Changing a nanobody against a YlxR family protein

Target, a YlxR family protein: MVLGGARGGPPRKHPVRSCVACRTARDKRELVRIVRTPDRRVVIDPTGRVAGRGAYLCADGSCWKVALQKGTITRALSTQLPPELVEHLNAGPVAREQGLGD

Starting nanobody, numbered sequentially along the chain: DVQLVESGGGLVHPGGSLRLSCAASGRTFSTIAMGWFRQAPGKDREFVAAILLASGRTYYADSVQGRFTISRDNDKNSVYLQMNSLKPEDTAVYYCAASTDVYDLKSEPSYLYWGRGTQVTVSS

Predicted complex (target, then binder):
Amino acid sequence: MVLGGARGGPPRKHPVRSCVACRTARDKRELVRIVRTPDRRVVIDPTGRVAGRGAYLCADGSCWKVALQKGTITRALSTQLPPELVEHLNAGPVAREQGLGD
Amino acid sequence: DVQLVESGGGLVHPGGSLRLSCAASGRTFSTIAMGWFRQAPGKDREFVAAILLASGRTYYADSVQGRFTISRDNDKNSVYLQMNSLKPEDTAVYYCAASTDVYDLKSEPSYLYWGRGTQVTVSS
Repeated sequence: MVLGGARGGPPRKHPVRSCVACRTARDKRELVRIVRTPDRRVVIDPTGRVAGRGAYLCADGSCWKVALQKGTITRALSTQLPPELVEHLNAGPVAREQGLGD
Repeated sequence: DVQLVESGGGLVHPGGSLRLSCAASGRTFSTIAMGWFRQAPGKDREFVAAILLASGRTYYADSVQGRFTISRDNDKNSVYLQMNSLKPEDTAVYYCAASTDVYDLKSEPSYLYWGRGTQVTVSS
């Protein structure tokens, strides 16, 4: 990986993860973690401390519809999403929807 | 990373009405639902109402069904509790709460974020 773009990037102070939909590597603070817990619930994990299998999405909502359309979250977590979470991801972040919808 | 601030509490006579507001700020993209809980003196905190922010679907405790209405204004990152036909038994501190999951929305453990509470007193 000597020729990779990582040599041109600034030093990172925080862990980096990749969005399951767009594959972009971002600071964890720019991502939202979605977790399948051991009891098979699927929740949003803002703390990073919820036990279970996780998948990351861009926090600004730009990838949420694509992730649903391509099934990348269900594939990463090996489970179906509850309908209420699907509705939330389709609607996008509340602040972003405010600026666009009303 | 989400802050919740309640307002609108106060003193009101039985039969009166009051509207509570809760404004959310911070990383609100993680919140799927918001709701209200209340704690009367000497009692455990109990569920009052909840709303799914995307769909607007609502849930109510039996004791407030038909008298209280929860609503949201996503433009303002806010939820409201319209309380009509108030009774002395409604006297409590009312807390706004936000959930990052969709399970057991009538249960306290489903809510990760909490406000400081606002006092509602129903008295003659």

Every structure and binding outcome here comes from computation, not from experiment.

1. The binder first receives Thr31→Val + Val102→Leu. Thr31, in CDR1, grazes target His88, and Val102, in CDR3, rests on target Pro82 and Glu84. Introducing these changes decreases predicted affinity, so the starting design remains the running best. Leu102 additionally reaches target Leu85, but binder Tyr103 leaves Pro82 and binder Arg27 loses a hydrogen bond. The longer side chain may crowd its neighbour.

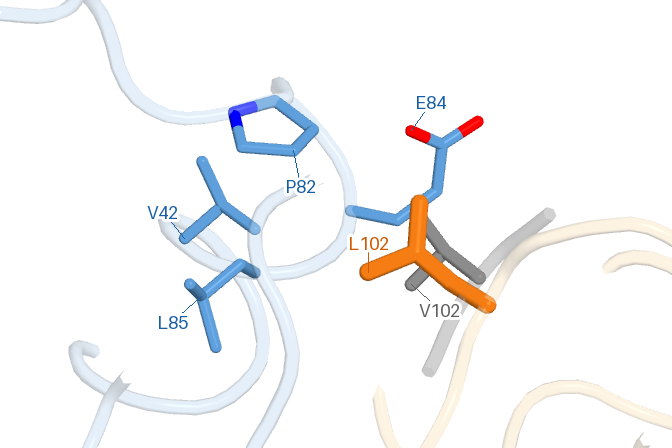
Val102→Leu, with the old side chain gray, the new one orange, and target Val42, Pro82, Glu84 and Leu85 blue. Throughout, dashed lines are the polar contacts of just the one model drawn; the text counts only contacts that most of the models share.

2. Next is Ile32→Ser + Thr100→Phe. Ile32, in CDR1, lies against target Ile44 and His88. Thr100, in CDR3, touches target Ile44 and Pro46, hydrogen-bonding to the Ile44 backbone through both backbone and side chain. In this binder, the pair sharply reduces predicted binding. No reliable pose emerges, plausibly because serine offers little hydrophobic surface and phenylalanine replaces a bonding hydroxyl with bulk.

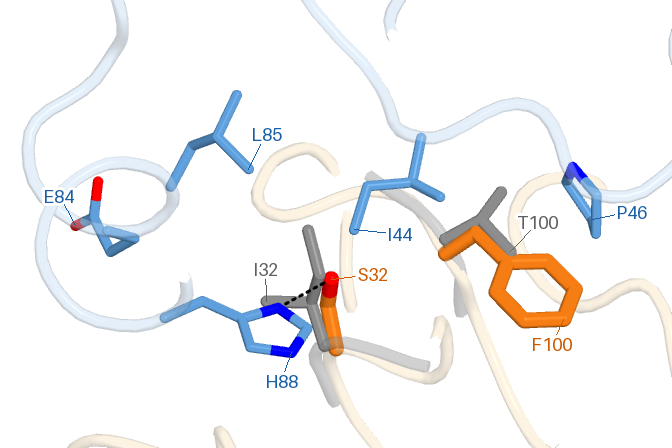
Thr100→Phe + Ile32→Ser with target Ile44, Pro46, Glu84, Leu85 and His88.

3. Consider Arg27→Glu + Leu52→Ile. Arg27, in CDR1, hydrogen-bonds to the backbone of target Arg29 and Leu31, while Leu52, in CDR2, leans on target Glu84. Predicted binding goes down. Glu27 finds no lasting partner and Ile52 only brushes Glu84. Glutamate cannot donate hydrogen bonds to backbone carbonyls as arginine can, which probably contributes.

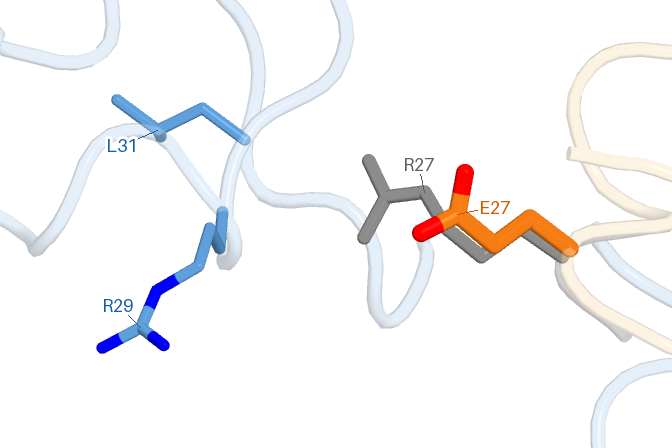
Arg27→Glu with target Arg29 and Leu31.

4. This mutant carries Arg57→Thr + Tyr103→Phe. Arg57, in CDR2, forms a salt bridge with target Glu84. Tyr103, in CDR3, sits against target Arg41, Val43 and Pro82 and hydrogen-bonds to the target backbone at Val42. With these changes, the complex is expected to form far less readily. Thr57 disengages, Phe103 keeps only Arg41, and binder Asp104 loses its salt bridge to that arginine. The tyrosine hydroxyl may help hold the loop in place.

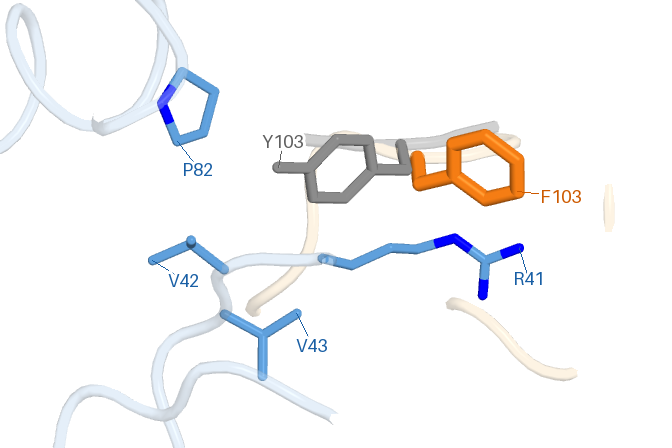
Tyr103→Phe with target Arg41, Val42, Val43 and Pro82.

5. Now take Leu53→Ile + Val102→Asn. Leu53, in CDR2, has no stable contact, whereas Val102 meets target Pro82 and Glu84. Computation places the mutant far below the running best. Its pose is uncertain, but a polar amide may be a poor replacement for valine beside the target's nonpolar proline ring.

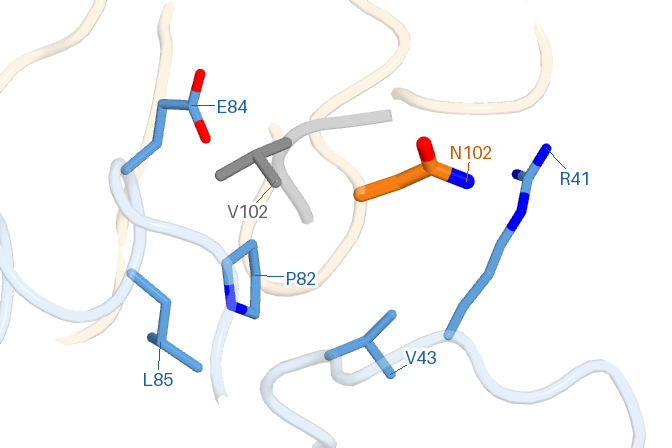
Val102→Asn, overlaid on the earlier design's pose, with target Arg41, Val43, Pro82, Glu84 and Leu85.

6. Ile32→Asn + Tyr103→Glu replaces the isoleucine on target Ile44 and His88 and the tyrosine between the target's Arg41–Val43 strand and Pro82. Introducing the pair greatly decreases predicted affinity. The binder cannot be placed with confidence. Both changes trade nonpolar surface for polar groups that are costly to bury, so either could be responsible.

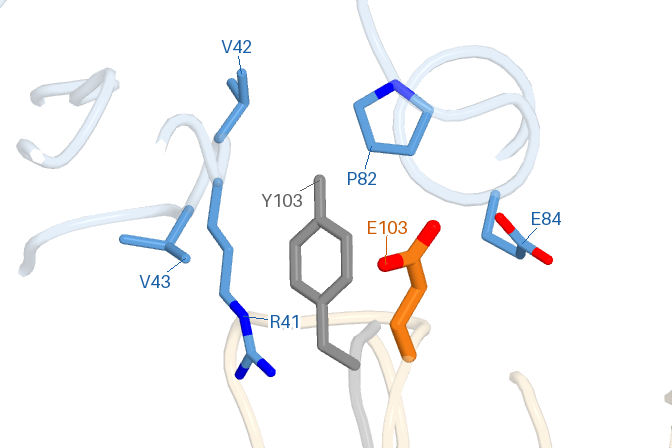
Tyr103→Glu, overlaid on the earlier design's pose, with target Arg41, Val42, Val43, Pro82 and Glu84.

7. Asp101→Tyr + Tyr103→Phe falls within CDR3. Asp101 touches target Val43, on the strand to which Tyr103 hydrogen-bonds. In this binder, the changes strongly reduce modelled binding. There is no dependable pose to interpret, although the missing hydroxyl at 103 and the added bulk at 101 are both candidate causes.

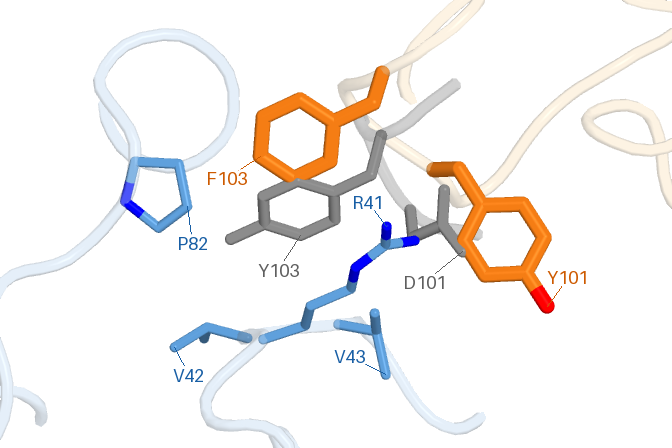
Tyr103→Phe + Asp101→Tyr with target Arg41, Val42, Val43 and Pro82.

8. Arg57→Lys + Tyr103→Glu alters the partner of target Glu84 and the ring lying along target Arg41–Val43. Predicted binding goes down steeply. Lys57 makes no persistent contact despite keeping the charge, while binder Glu103 and Asp101 both form salt bridges with Arg41. These new ion pairs apparently cannot make up for what tyrosine and arginine provide together.

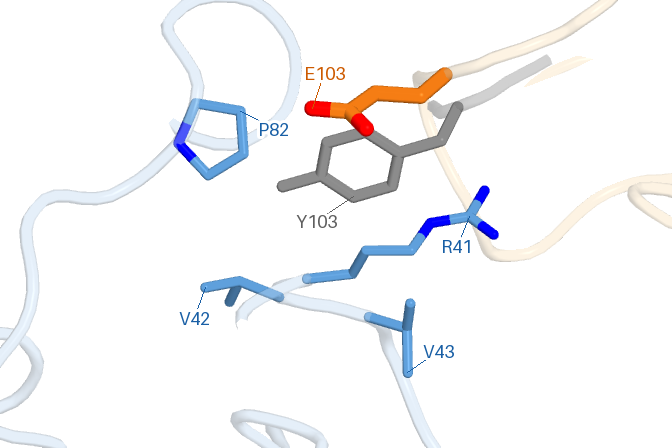
Tyr103→Glu with target Arg41, Val42, Val43 and Pro82.

9. In Arg57→Ile + Asp101→Leu, the outgoing residues contact target Glu84 and Val43, respectively. If the binder undergoes these changes, its complex is predicted to form less readily. Leu101 still touches Val43, but Ile57 holds nothing. The lost salt bridge is the simplest explanation, and the milder drop suggests that replacing Tyr103 adds to the damage in mutants 4 and 8.

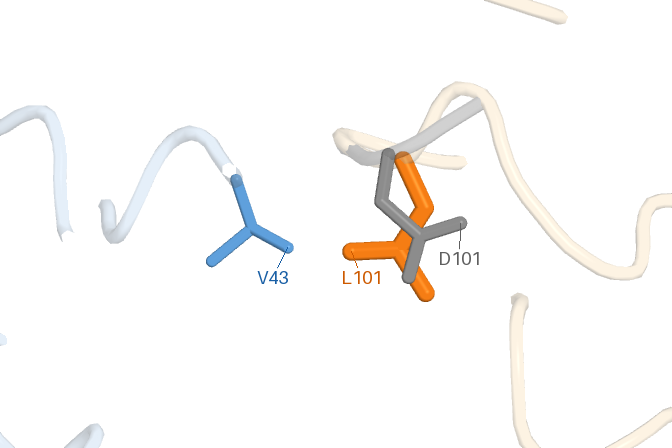
Asp101→Leu with target Val43.

10. Next comes Ser30→Val + Asp104→Gly. Ser30, in CDR1, skims target Ile44 and Pro46, and Asp104, in CDR3, pairs with target Arg41. The prediction places this mutant about level with the running best, and it is not kept. Val30 settles onto Ile44 and Pro46, binder Tyr103 adds packing on target Val42, and Gly104 gives up the salt bridge. A hydrophobic gain may offset an electrostatic loss, or both may be small.

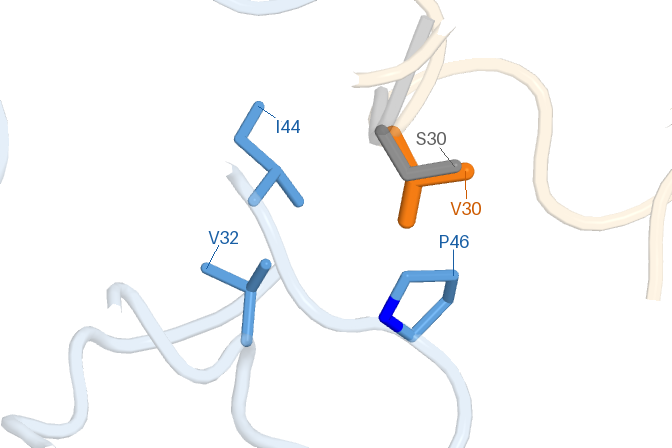
Ser30→Val with target Val32, Ile44 and Pro46.

11. Ile32→Leu + Val102→Gly changes the residue on target Ile44 and His88 and the one on target Pro82 and Glu84. Introducing both decreases predicted affinity by a wide margin. The model settles on no trustworthy arrangement. Glycine removes a packing side chain and frees the backbone, which could unsettle CDR3, though its effect is not separated from leucine's.

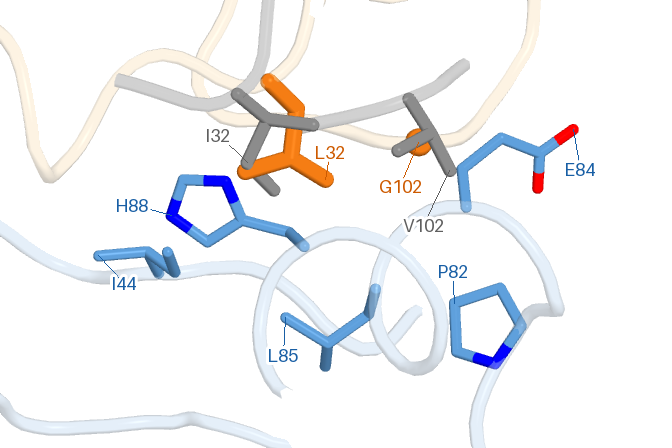
Ile32→Leu + Val102→Gly with target Ile44, Pro82, Glu84, Leu85 and His88.

12. Asp101→Ser + Val102→Pro changes two neighbours, the first touching target Val43 and the second target Pro82 and Glu84. In this binder, the pair boosts predicted binding, and the mutant becomes the running best. Both new residues keep those contacts, and binder Tyr103 gains packing against target Val42. Proline may stiffen the loop in a suitable shape while staying nonpolar, but serine could share the credit.

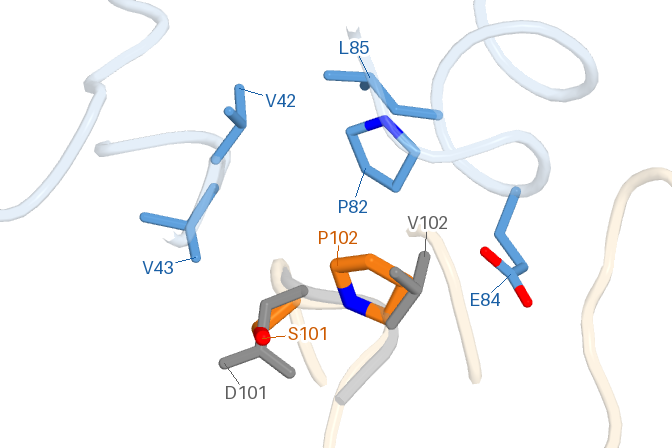
Val102→Pro + Asp101→Ser with target Val42, Val43, Pro82, Glu84 and Leu85.

13. Ser101→Asp + Asp104→Pro restores the original residue beside target Val43 and replaces the partner of target Arg41. Computed binding falls sharply. Asp101 keeps Val43 and takes over the salt bridge, while Pro104 has no steady partner. Binder Pro102 gains contact with Val43 as Tyr103 loses it. That exchange suggests a shifted loop, perhaps strained by the second proline or drawn toward Arg41 by the aspartate.

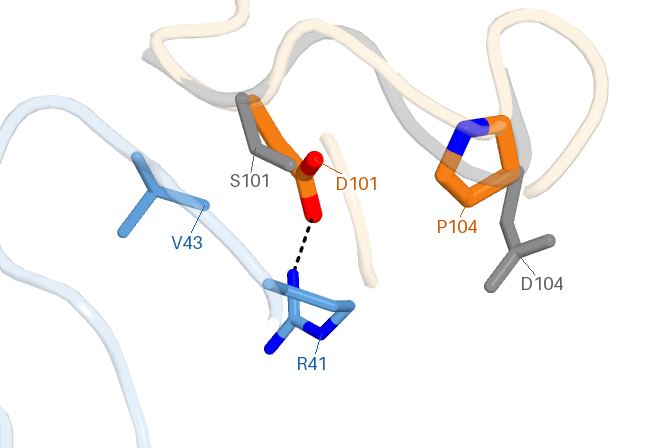
Ser101→Asp + Asp104→Pro with target Arg41 and Val43.

14. Consider Tyr103→Phe + Leu112→Asn. Tyr103 contacts target Arg41, Val42, Val43 and Pro82, and Leu112, later in CDR3, covers target Pro46. With these changes, the complex is expected to form much less readily. Phe103 loses both packing and the hydrogen bond at Val42, Asn112 lets go of Pro46, and binder Pro102 leaves Pro82. CDR3 probably loosens in two places at once.

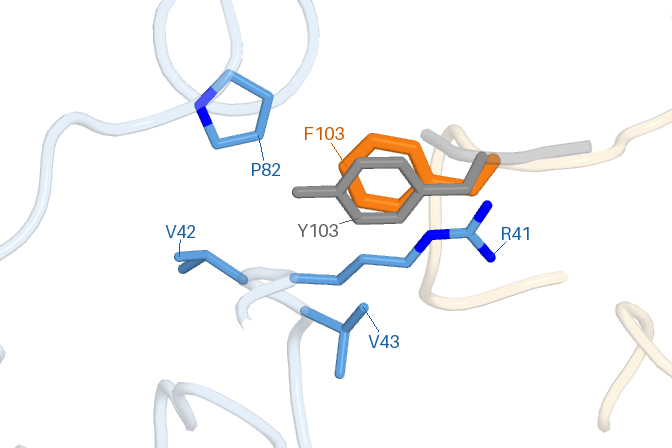
Tyr103→Phe with target Arg41, Val42, Val43 and Pro82.

15. This mutant carries Ser30→Val + Leu53→Arg. Ser30 lightly touches target Ile44 and Pro46, and Leu53 has no regular partner. Computation places it above the running best, so both changes are carried forward. Val30 again lies against Ile44 and Pro46, and Arg53 just reaches target His88, although binder Arg27 loses its bond to target Arg29. Covering the nonpolar patch is a likely benefit, but Arg53 may also help, being positive near a helix bearing target Glu84 and Glu87.

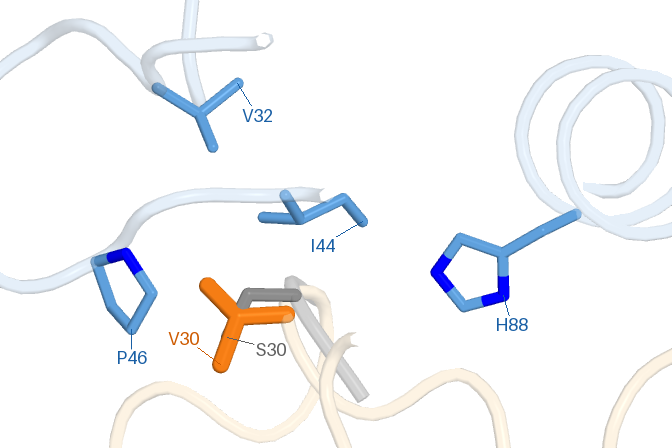
Ser30→Val with target Val32, Ile44, Pro46 and His88.

16. Now take Ile32→Leu + Ala54→His. Ile32 contacts target Ile44 and His88, and Ala54, in CDR2, contacts target Glu87. Introducing the pair leaves predicted affinity about unchanged, and the running best stands. Leu32 adds target Glu84. His54 touches Glu84, Glu87 and His88 and hydrogen-bonds to His88, while the binder backbone at 53–55 bonds to Glu84. Binder Arg27 loses its bond to target Leu31. The added contacts bring no clear gain, perhaps because polar groups must shed water to make them.

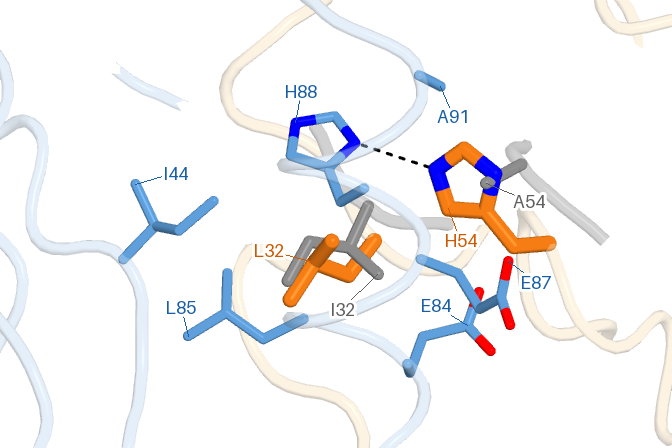
Ala54→His + Ile32→Leu with target Ile44, Glu84, Leu85, Glu87, His88 and Ala91.

17. Ser101→Thr + Tyr103→Phe involves the serine on target Val43 and the tyrosine bonded to target Val42. In this binder, the pair greatly reduces predicted binding. Thr101 keeps Val43, and Phe103 keeps target Arg41, Val43 and Pro82, but all contact with Val42 at position 103 disappears. Phe103 has now fared badly alongside four different changes, which points to the hydroxyl, although no mutant isolates it.

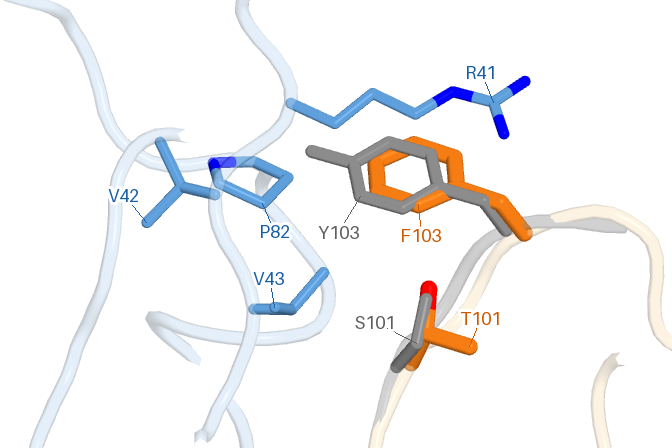
Tyr103→Phe + Ser101→Thr with target Arg41, Val42, Val43 and Pro82.

18. In Thr31→Ile + Leu105→Phe, Thr31 makes glancing contact with target His88, and Leu105, in CDR3, has no sustained contact. Predicted binding goes up, and this mutant becomes the running best. Ile31 still only grazes His88, whereas Phe105 rests on target Glu84. Binder Pro102 gains target Val42 and Val43 as Ser101 leaves Val43, and binder Arg27 regains its bond to target Arg29. The larger ring may help seat CDR3, while the contacts reveal no role for Ile31.

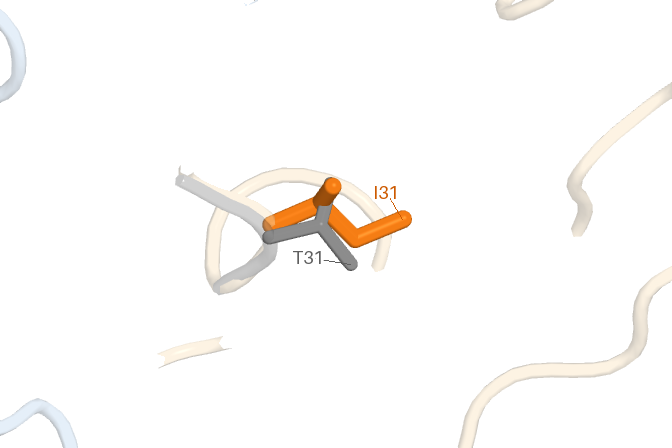
Thr31→Ile, with no target residue near enough to be drawn.

19. Next is Leu52→Ile + Pro102→Asn. Leu52 leans on target Glu84, and Pro102 nestles among target Val42, Val43, Pro82, Glu84 and Leu85. If the binder undergoes these changes, its complex is predicted to form far less readily. Ile52 scarcely reaches Glu84, and Asn102 bonds to the Val42 backbone but packs only against Pro82 and Leu85. Binder Arg27 and Phe29 lose target Arg29 and Trp64, respectively. A hydrogen bond seems a poor exchange for proline's fit, though Ile52 may also cost something.

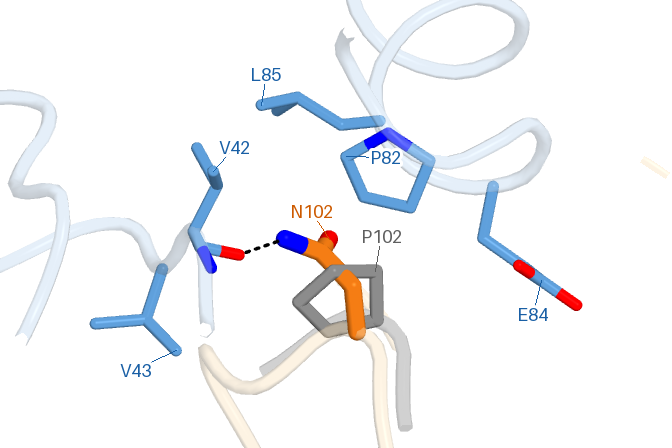
Pro102→Asn with target Val42, Val43, Pro82, Glu84 and Leu85.

The best design overall is mutant 18, which carries Ser30→Val + Thr31→Ile + Leu53→Arg + Asp101→Ser + Val102→Pro + Leu105→Phe. It is predicted to bind far better than the start, and its interface is modelled with confidence.

Final sequence: DVQLVESGGGLVHPGGSLRLSCAASGRTFVIIAMGWFRQAPGKDREFVAAILRASGRTYYADSVQGRFTISRDNDKNSVYLQMNSLKPEDTAVYYCAASTSPYDFKSEPSYLYWGRGTQVTVSS

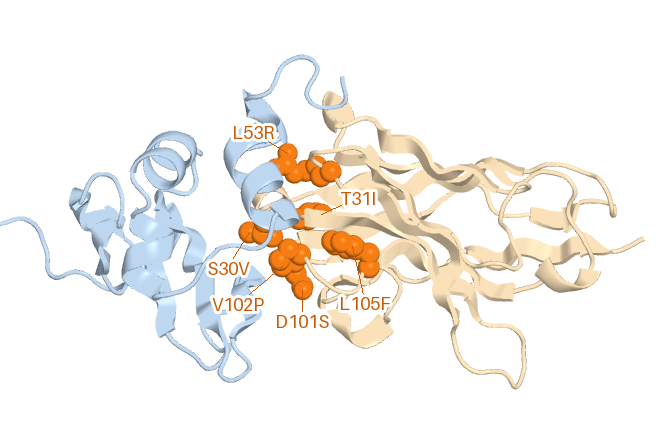
The final complex, with the target pale blue, the binder pale orange, and side chains that differ from the start as orange spheres.

Against this target, the predictions favor a CDR3 that follows the target's Arg41–Ile44 strand and bonds to its backbone through binder Thr100 and Tyr103. Position 102 suits a compact nonpolar residue, with proline, alongside Ser101, faring best. Around this core, binder Asp104 pairs with target Arg41, Phe105 meets target Glu84, and Leu112 covers target Pro46.

In CDR1, the predictions favor arginine at 27 to bond to the target backbone, and aliphatic residues at 30 and 32 over target Ile44, Pro46 and His88. Binder Phe29 sits among target Val32, Ala59, Trp64 and Pro93, but is never varied. In CDR2, they favor keeping Leu52 and Arg57, although the latter's salt bridge is not among the final contacts.

The predictions disfavor replacing Tyr103, even with phenylalanine, along with asparagine or glycine at 102, small polar residues at 32, a bulky ring at 100 and proline at 104. Because the changes all come in pairs, these single-position preferences remain inferences. Together they favor preserving nonpolar fit and existing hydrogen bonds to the target backbone over simply adding polar contacts.